# Binding the edge of a sheet in an archease protein

The edge of a β-sheet offers backbone hydrogen bonds to almost any strand that lines up with it. A binder has to make that generic pairing specific through its side chains, which at this site must suit a mix of hydrophobic patches, charged residues and an adjoining helix.

The target is a bacterial archease domain-containing protein: MDYRFVDHTGDFALEVEAADPEAAVEATARGLLHLLTDAPESVREVETRPITLEALDGASLLVELGNELLYLFEAEGFLWSRLVLTPGGPSPMEGALEGTLHGEPFDPSRHPIARPFKAVTHHGALLRSDAAGTEARIIVDL

The starting design is a 64-residue minibinder: MERIVIEGSTKTLEEAEEIFEEVRKEARRIARENGLRYSITRIYYRDENGEFRWKIVIYFEPLQ

This is the structural model for those sequences.
Amino acid sequence: MDYRFVDHTGDFALEVEAADPEAAVEATARGLLHLLTDAPESVREVETRPITLEALDGASLLVELGNELLYLFEAEGFLWSRLVLTPGGPSPMEGALEGTLHGEPFDPSRHPIARPFKAVTHHGALLRSDAAGTEARIIVDL
Amino acid sequence: MERIVIEGSTKTLEEAEEIFEEVRKEARRIARENGLRYSITRIYYRDENGEFRWKIVIYFEPLQ
């Protein structure tokens, strides 16, 4: 029996280690940009957009964040470069965030897209924190 | 220091984990020695030939 291809070839795993939940969430947004493009530095931080999300838990929050970023990119033509959470805002561990996205309008002539993706899935999503730091994971469907 | 990106492919996940462990050790050392916080992101998948492809992204920021 030949090897049946059962890994989801269109699926990417994105895993983060950071000092705290806020840093892990911010790094997840940066990581999604690095997945989307091989030229993340091509995205200028000349426009900002507020973002507020509430979800059932931290893992669900990461899923909602990834799908919101995708929506902003595909539906509104906004390409993010960086997420900055509001100091003193709600805790990602409680399934909430408040912050600002920095980026610019998508320009196909300047912004190469390497890996367009369809969705961030709930399967395998994780946000976990302890005294040693914070771990995040999402699975991205291409 | 702003951002470091390391990418490659390996035949196995174990080989990739060995590289990640060395990168993590160095990131922790740099952060400690310079009073920085850091994050490390791994992006990985299996390609159609079964090879494990990965990218490691490291950011350093001032504390607070």

The binder's second strand pairs with the target's edge at A13, E15 and E17, while its third strand faces the helix carrying target R30 and H34. Each trial mutates the running best, the top design up to that point. All structures and binding outcomes here come from computation, not measurement.

## Trial 1: R37→Y + S39→R

On the binder's second strand, R37 forms a salt bridge with target D20, and S39 rests against target A18. As a result of R37→Y + S39→R, much of the predicted affinity is lost, and the starting design stays.

The model can no longer place the binder reliably. Losing the charge pair or crowding the serine's site could be responsible, but the trial cannot separate them.

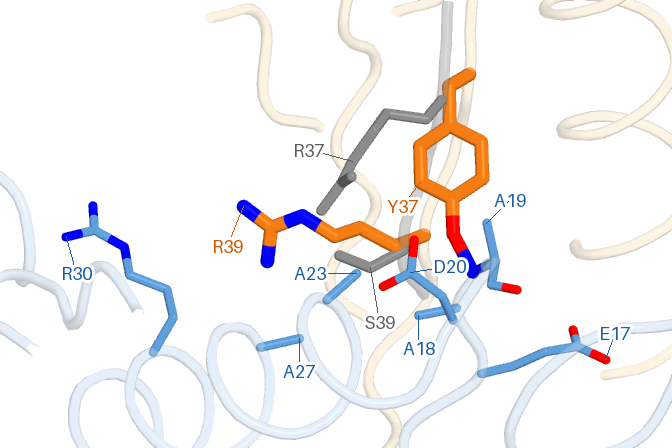
R37→Y + S39→R near target A18 and D20, with old side chains in gray, new ones in orange and target residues in blue. Only one of the repeated predictions is pictured each time, with dashes for its possible hydrogen bonds; the text follows the consensus of the predictions, so the two can differ.

## Trial 2: F52→I

Binder F52, on the third strand, has no lasting contact with the target. F52→I makes predicted binding stronger and is carried forward.

Isoleucine makes no lasting contact either, so the interface does not explain the gain. Its β-branched shape may suit the binder's own strand.

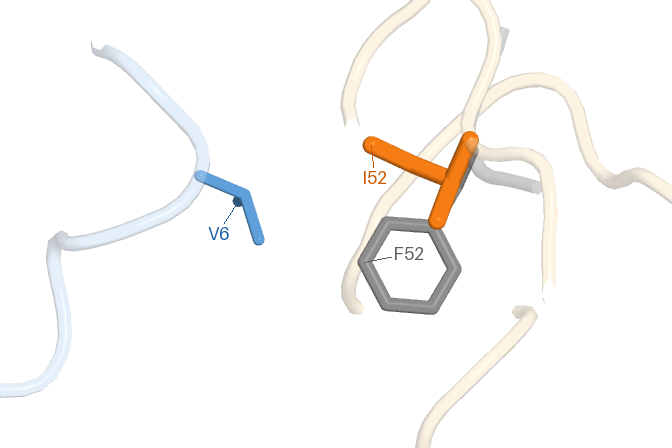
F52→I, shown with target V6.

## Trial 3: Y45→A

Binder Y45, on the second strand, leans against target F12. Compared with the running best, Y45→A produces tighter binding in the model, and it is kept.

Alanine still touches F12. The tyrosine ring is evidently unnecessary, and removing it may let the strand settle more comfortably.

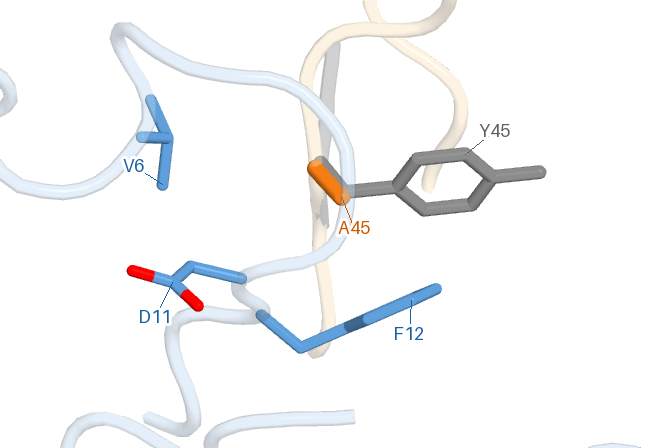
Y45→A beside target D11 and F12.

## Trial 4: Y44→V

Next door, binder Y44 covers target Y3, V6, A13 and E15. It also hydrogen-bonds to E15 and pairs its backbone with A13. Y44→V greatly weakens predicted binding and is dropped.

Valine keeps the backbone pairing and the V6 contact but loses the rest, and binder I43 slips off target L14. A new salt bridge from binder R28 to target E17 does not compensate. Tyrosine probably works here by combining a broad ring with a hydroxyl.

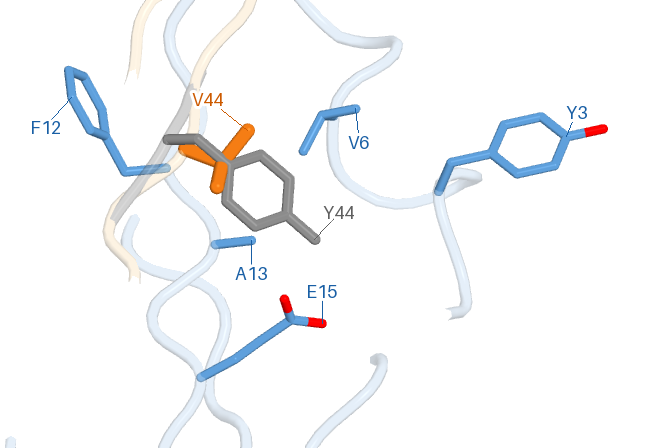
Y44→V among target Y3, V6, A13 and E15.

## Trial 5: S39→K + K55→M

Binder S39 touches target A18. Binder K55, on the third strand, bonds to the backbone of target H34 and pairs with D38, though it lies near the like-charged R115. As a result of S39→K + K55→M, predicted affinity falls, and neither is kept.

K39 reaches target A23 and A27 and forms a salt bridge with E26, while binder R28 gains one with target E17. M55 only grazes H34 and R115. Either mutation could account for the loss.

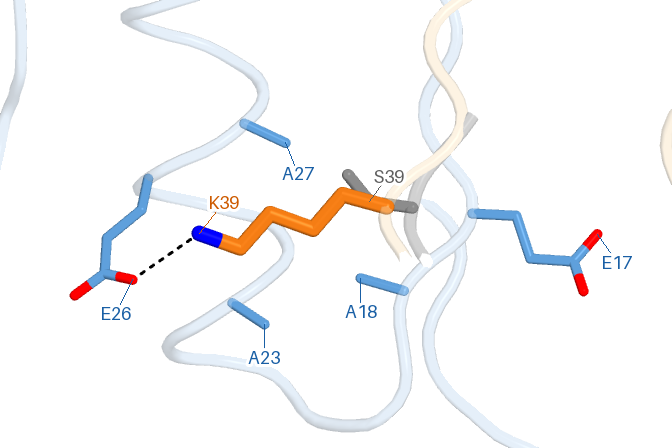
S39→K near target A18, A23, E26 and A27.

## Trial 6: K55→M + Y59→F

Binder K55 holds target H34 and D38, while binder Y59 lies against target R30 and hydrogen-bonds to H34. K55→M + Y59→F makes predicted binding about the same, so the running best stands.

M55 gives up the polar links, and F59 rests on R30 and H34 without a hydrogen bond. Relieving repulsion from R115 may offset those losses. The result also points toward S39→K as the problem in trial 5.

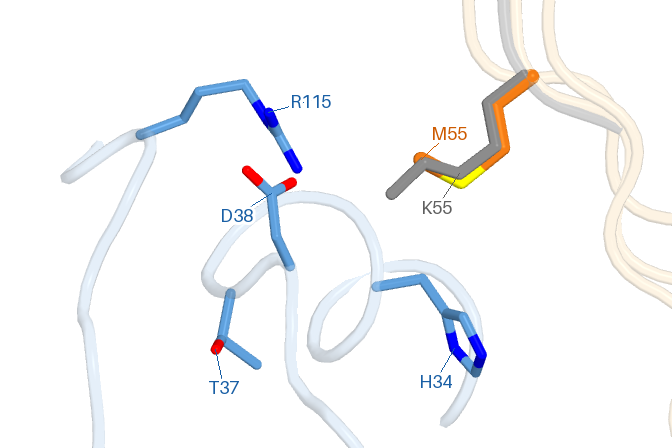
K55→M near target H34, D38 and R115.

## Trial 7: R46→F

Binder R46, late in the second strand, forms a salt bridge with target D7. Against the running best, R46→F produces roughly equivalent predicted binding and is not adopted.

The ring only skims target D7, H8 and T9. The salt bridge seems to be worth little, as is common where water competes for the charges.

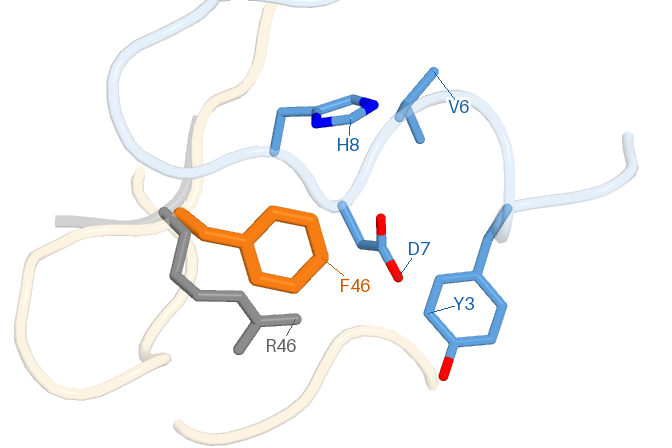
R46→F near target V6, D7 and H8.

## Trial 8: E17→Y + I40→M

The binder's own E17, on its first helix, touches target Y3. Binder I40 pairs its backbone with target E17. E17→Y + I40→M improves predicted binding, and both mutations are carried forward.

Y17 keeps the Y3 contact and adds a hydrogen bond to target E15. M40 keeps the backbone pairing and lays its side chain against target E17. Binder E14, Y38 and R42 also gain contact with target Y3, E17 and E15, respectively. Fuller coverage of this face probably helps, though neither mutation can be credited alone.

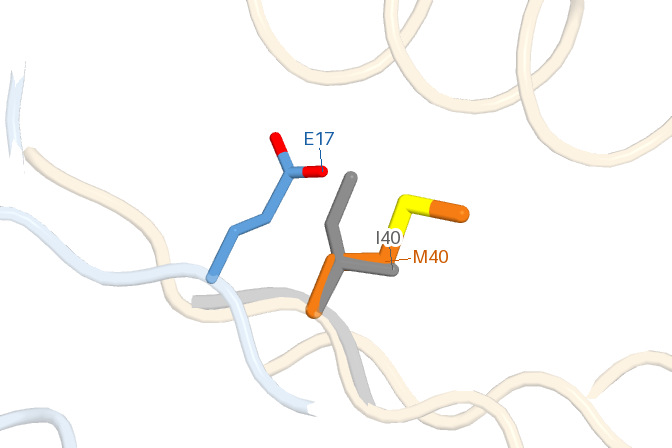
I40→M beside target E17.

## Trial 9: S39→K

Binder S39, still against target A18, now changes by itself. As a result of S39→K, predicted affinity is lost, and serine stays.

Lysine touches target A18, A23 and A27, and binder R3 gains a salt bridge with target E41. However, binder E14, M40 and I43 lose contact with target Y3, E17 and G31, respectively. A long, charged side chain may fit poorly among these alanines and nudge the binder out of position.

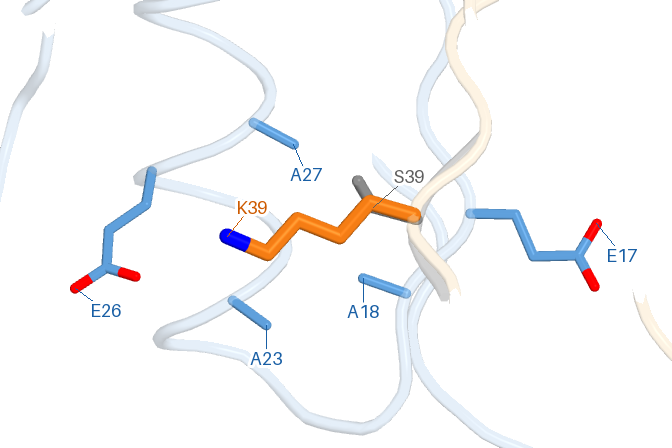
S39→K alone, with target A18, A23 and A27.

## Trial 10: R46→E

In the current running best, binder R46 only brushes target V6 and the T9–D11 loop. R46→E makes predicted binding essentially no different and is set aside.

Glutamate finds no stable partner. Elsewhere, binder R3 gains contacts, while those with target Y3 and V6 thin out. With positive, aromatic and negative residues faring alike, position 46 appears to contribute little.

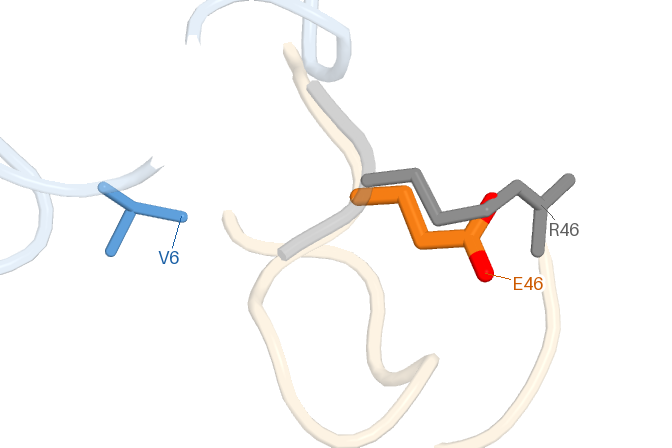
R46→E, shown with target V6.

## Trial 11: S39→K + R53→H

Binder S39 sits by target A18, while binder R53, on the third strand, has no regular partner on the target. Relative to the running best, S39→K + R53→H produces looser predicted binding, and both are discarded.

H53 is also unengaged. K39 extends to target A23 and A27, and binder Y38 loses its hold on target E17. The lysine is the likely cause, since it sets the design back on its own.

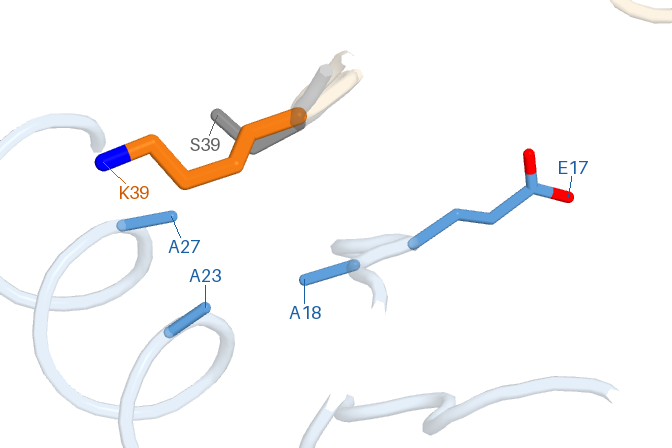
S39→K from this pair, near target A18, A23 and A27.

## Trial 12: S39→K + E48→K

Binder S39 contacts target A18, and binder E48, in a loop, lightly touches target T9. S39→K + E48→K weakens predicted binding, and the running best is retained.

K48 makes no lasting contact. K39 again meets target A23 and A27, and binder I43 again loses target G31, consistent with poor seating around the lysine.

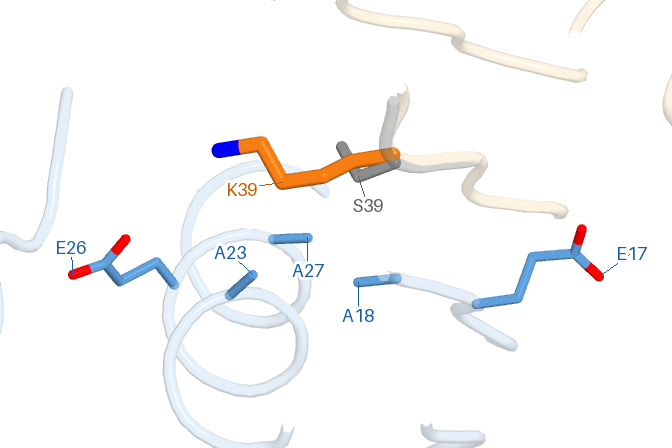
S39→K near target A23, E26 and A27.

## Trial 13: D47→E

Binder D47, at the end of the second strand, makes a backbone hydrogen bond to target T9. With D47→E, predicted affinity is neither clearly gained nor lost, so aspartate remains.

Glutamate keeps only a glancing contact with T9, suggesting that this peripheral bond is dispensable.

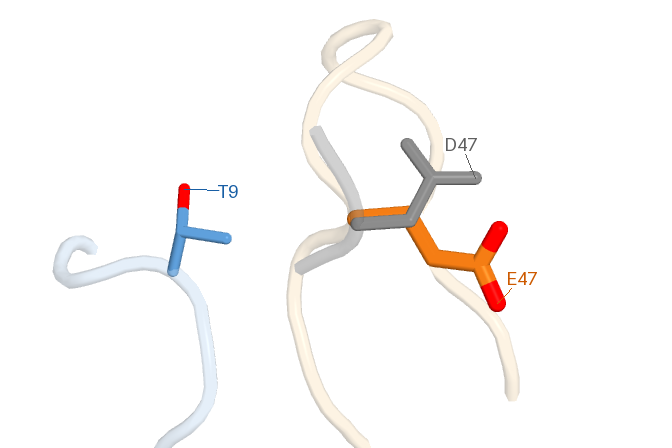
D47→E beside target T9.

## Trial 14: E48→K

Binder E48, at the fringe of target T9, now changes alone. E48→K makes little difference to predicted binding and is not kept.

Lysine grazes T9 much as glutamate does. Charge seems unimportant here, which supports blaming S39→K for trial 12.

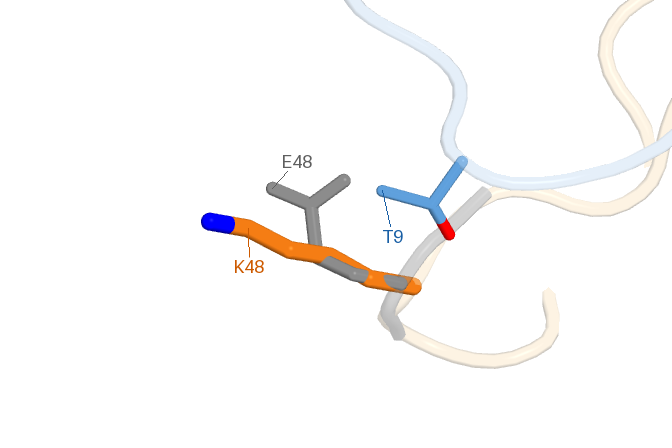
E48→K near target T9.

## Trial 15: T41→V

Binder T41, midway along the pairing strand, nestles against target L14 and V16. Compared with the running best, T41→V produces near-equivalent predicted binding, and threonine stays.

Valine keeps L14 but trades V16 for A27 and G31 on the target's helix. The two side chains are similar in shape, so fit may matter more here than the hydroxyl.

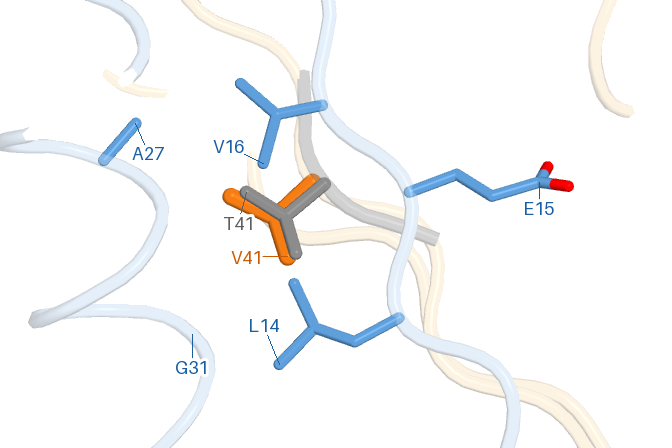
T41→V among target L14, V16, A27 and G31.

## Trial 16: M40→I + T41→V

Binder M40 meets target E17 with both backbone and side chain, and binder T41 touches target L14 and V16. M40→I + T41→V has no clear effect on predicted binding and is not carried forward.

I40 retains only the backbone bond, and V41 sits as in trial 15. Since restoring isoleucine costs little in this setting, Y17 may be the larger contributor in trial 8, although it is never tested alone.

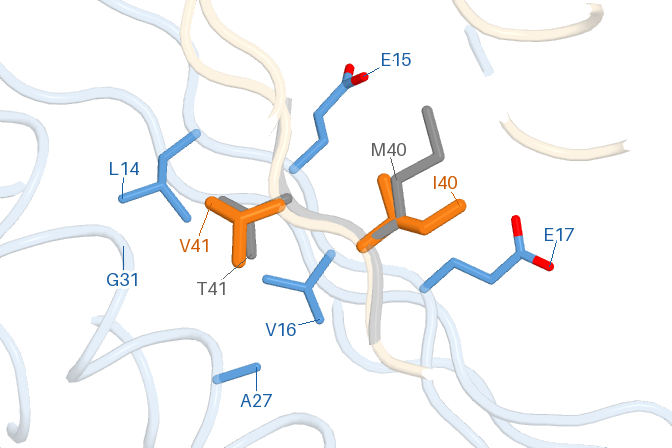
M40→I + T41→V near target L14, V16, E17 and A27.

## Trial 17: A45→N

Binder A45 rests against target F12. As a result of A45→N, predicted affinity hardly moves, so alanine is retained.

Asparagine also touches F12. Binder R24 loses its salt bridge with target E17, while binder R3 gains one with target E41. Position 45 seems to accept a modest side chain, polar or not.

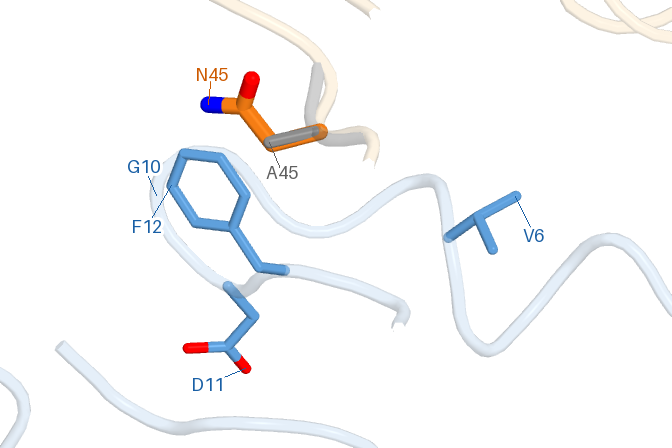
A45→N beside target D11 and F12.

## What this target wants

The best design overall comes from trial 8 and carries F52→I, Y45→A and E17→Y + I40→M. It is predicted to bind far better than the start, with a confidently modelled interface.

Its sequence is: MERIVIEGSTKTLEEAYEIFEEVRKEARRIARENGLRYSMTRIYARDENGEIRWKIVIYFEPLQ

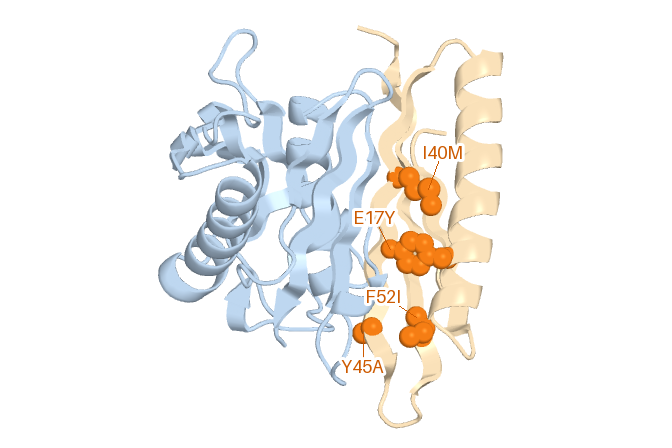
The whole final complex, with the target in pale blue, the binder in pale orange and the side chains changed from the start as orange spheres.

The predictions favor a binder whose residues 40, 42 and 44 pair with the backbone of target E17, E15 and A13. Binder Y44 is the best-supported anchor, offering a ring for target Y3 and V6 and a hydrogen bond to E15. Binder Y17 extends that aromatic cover, with methionine or isoleucine at 40. Although never mutated, binder R42 complements target E15 and E17, and binder I43 fills the largely hydrophobic patch around target F12, L14 and L35.

Elsewhere on the binder, the models prefer compact residues: serine at 39, threonine or valine at 41, and alanine or asparagine at 45. Isoleucine beats phenylalanine at 52 for reasons the contacts do not reveal. Positions 46 to 48 tolerate the changes tried, as do 55 and 59 when changed together.

The predictions argue against shrinking binder Y44 to valine, placing lysine at 39, or combining arginine there with the loss of R37. On this target, a close fit along the paired strand appears to matter more than additional charge pairs at its margins.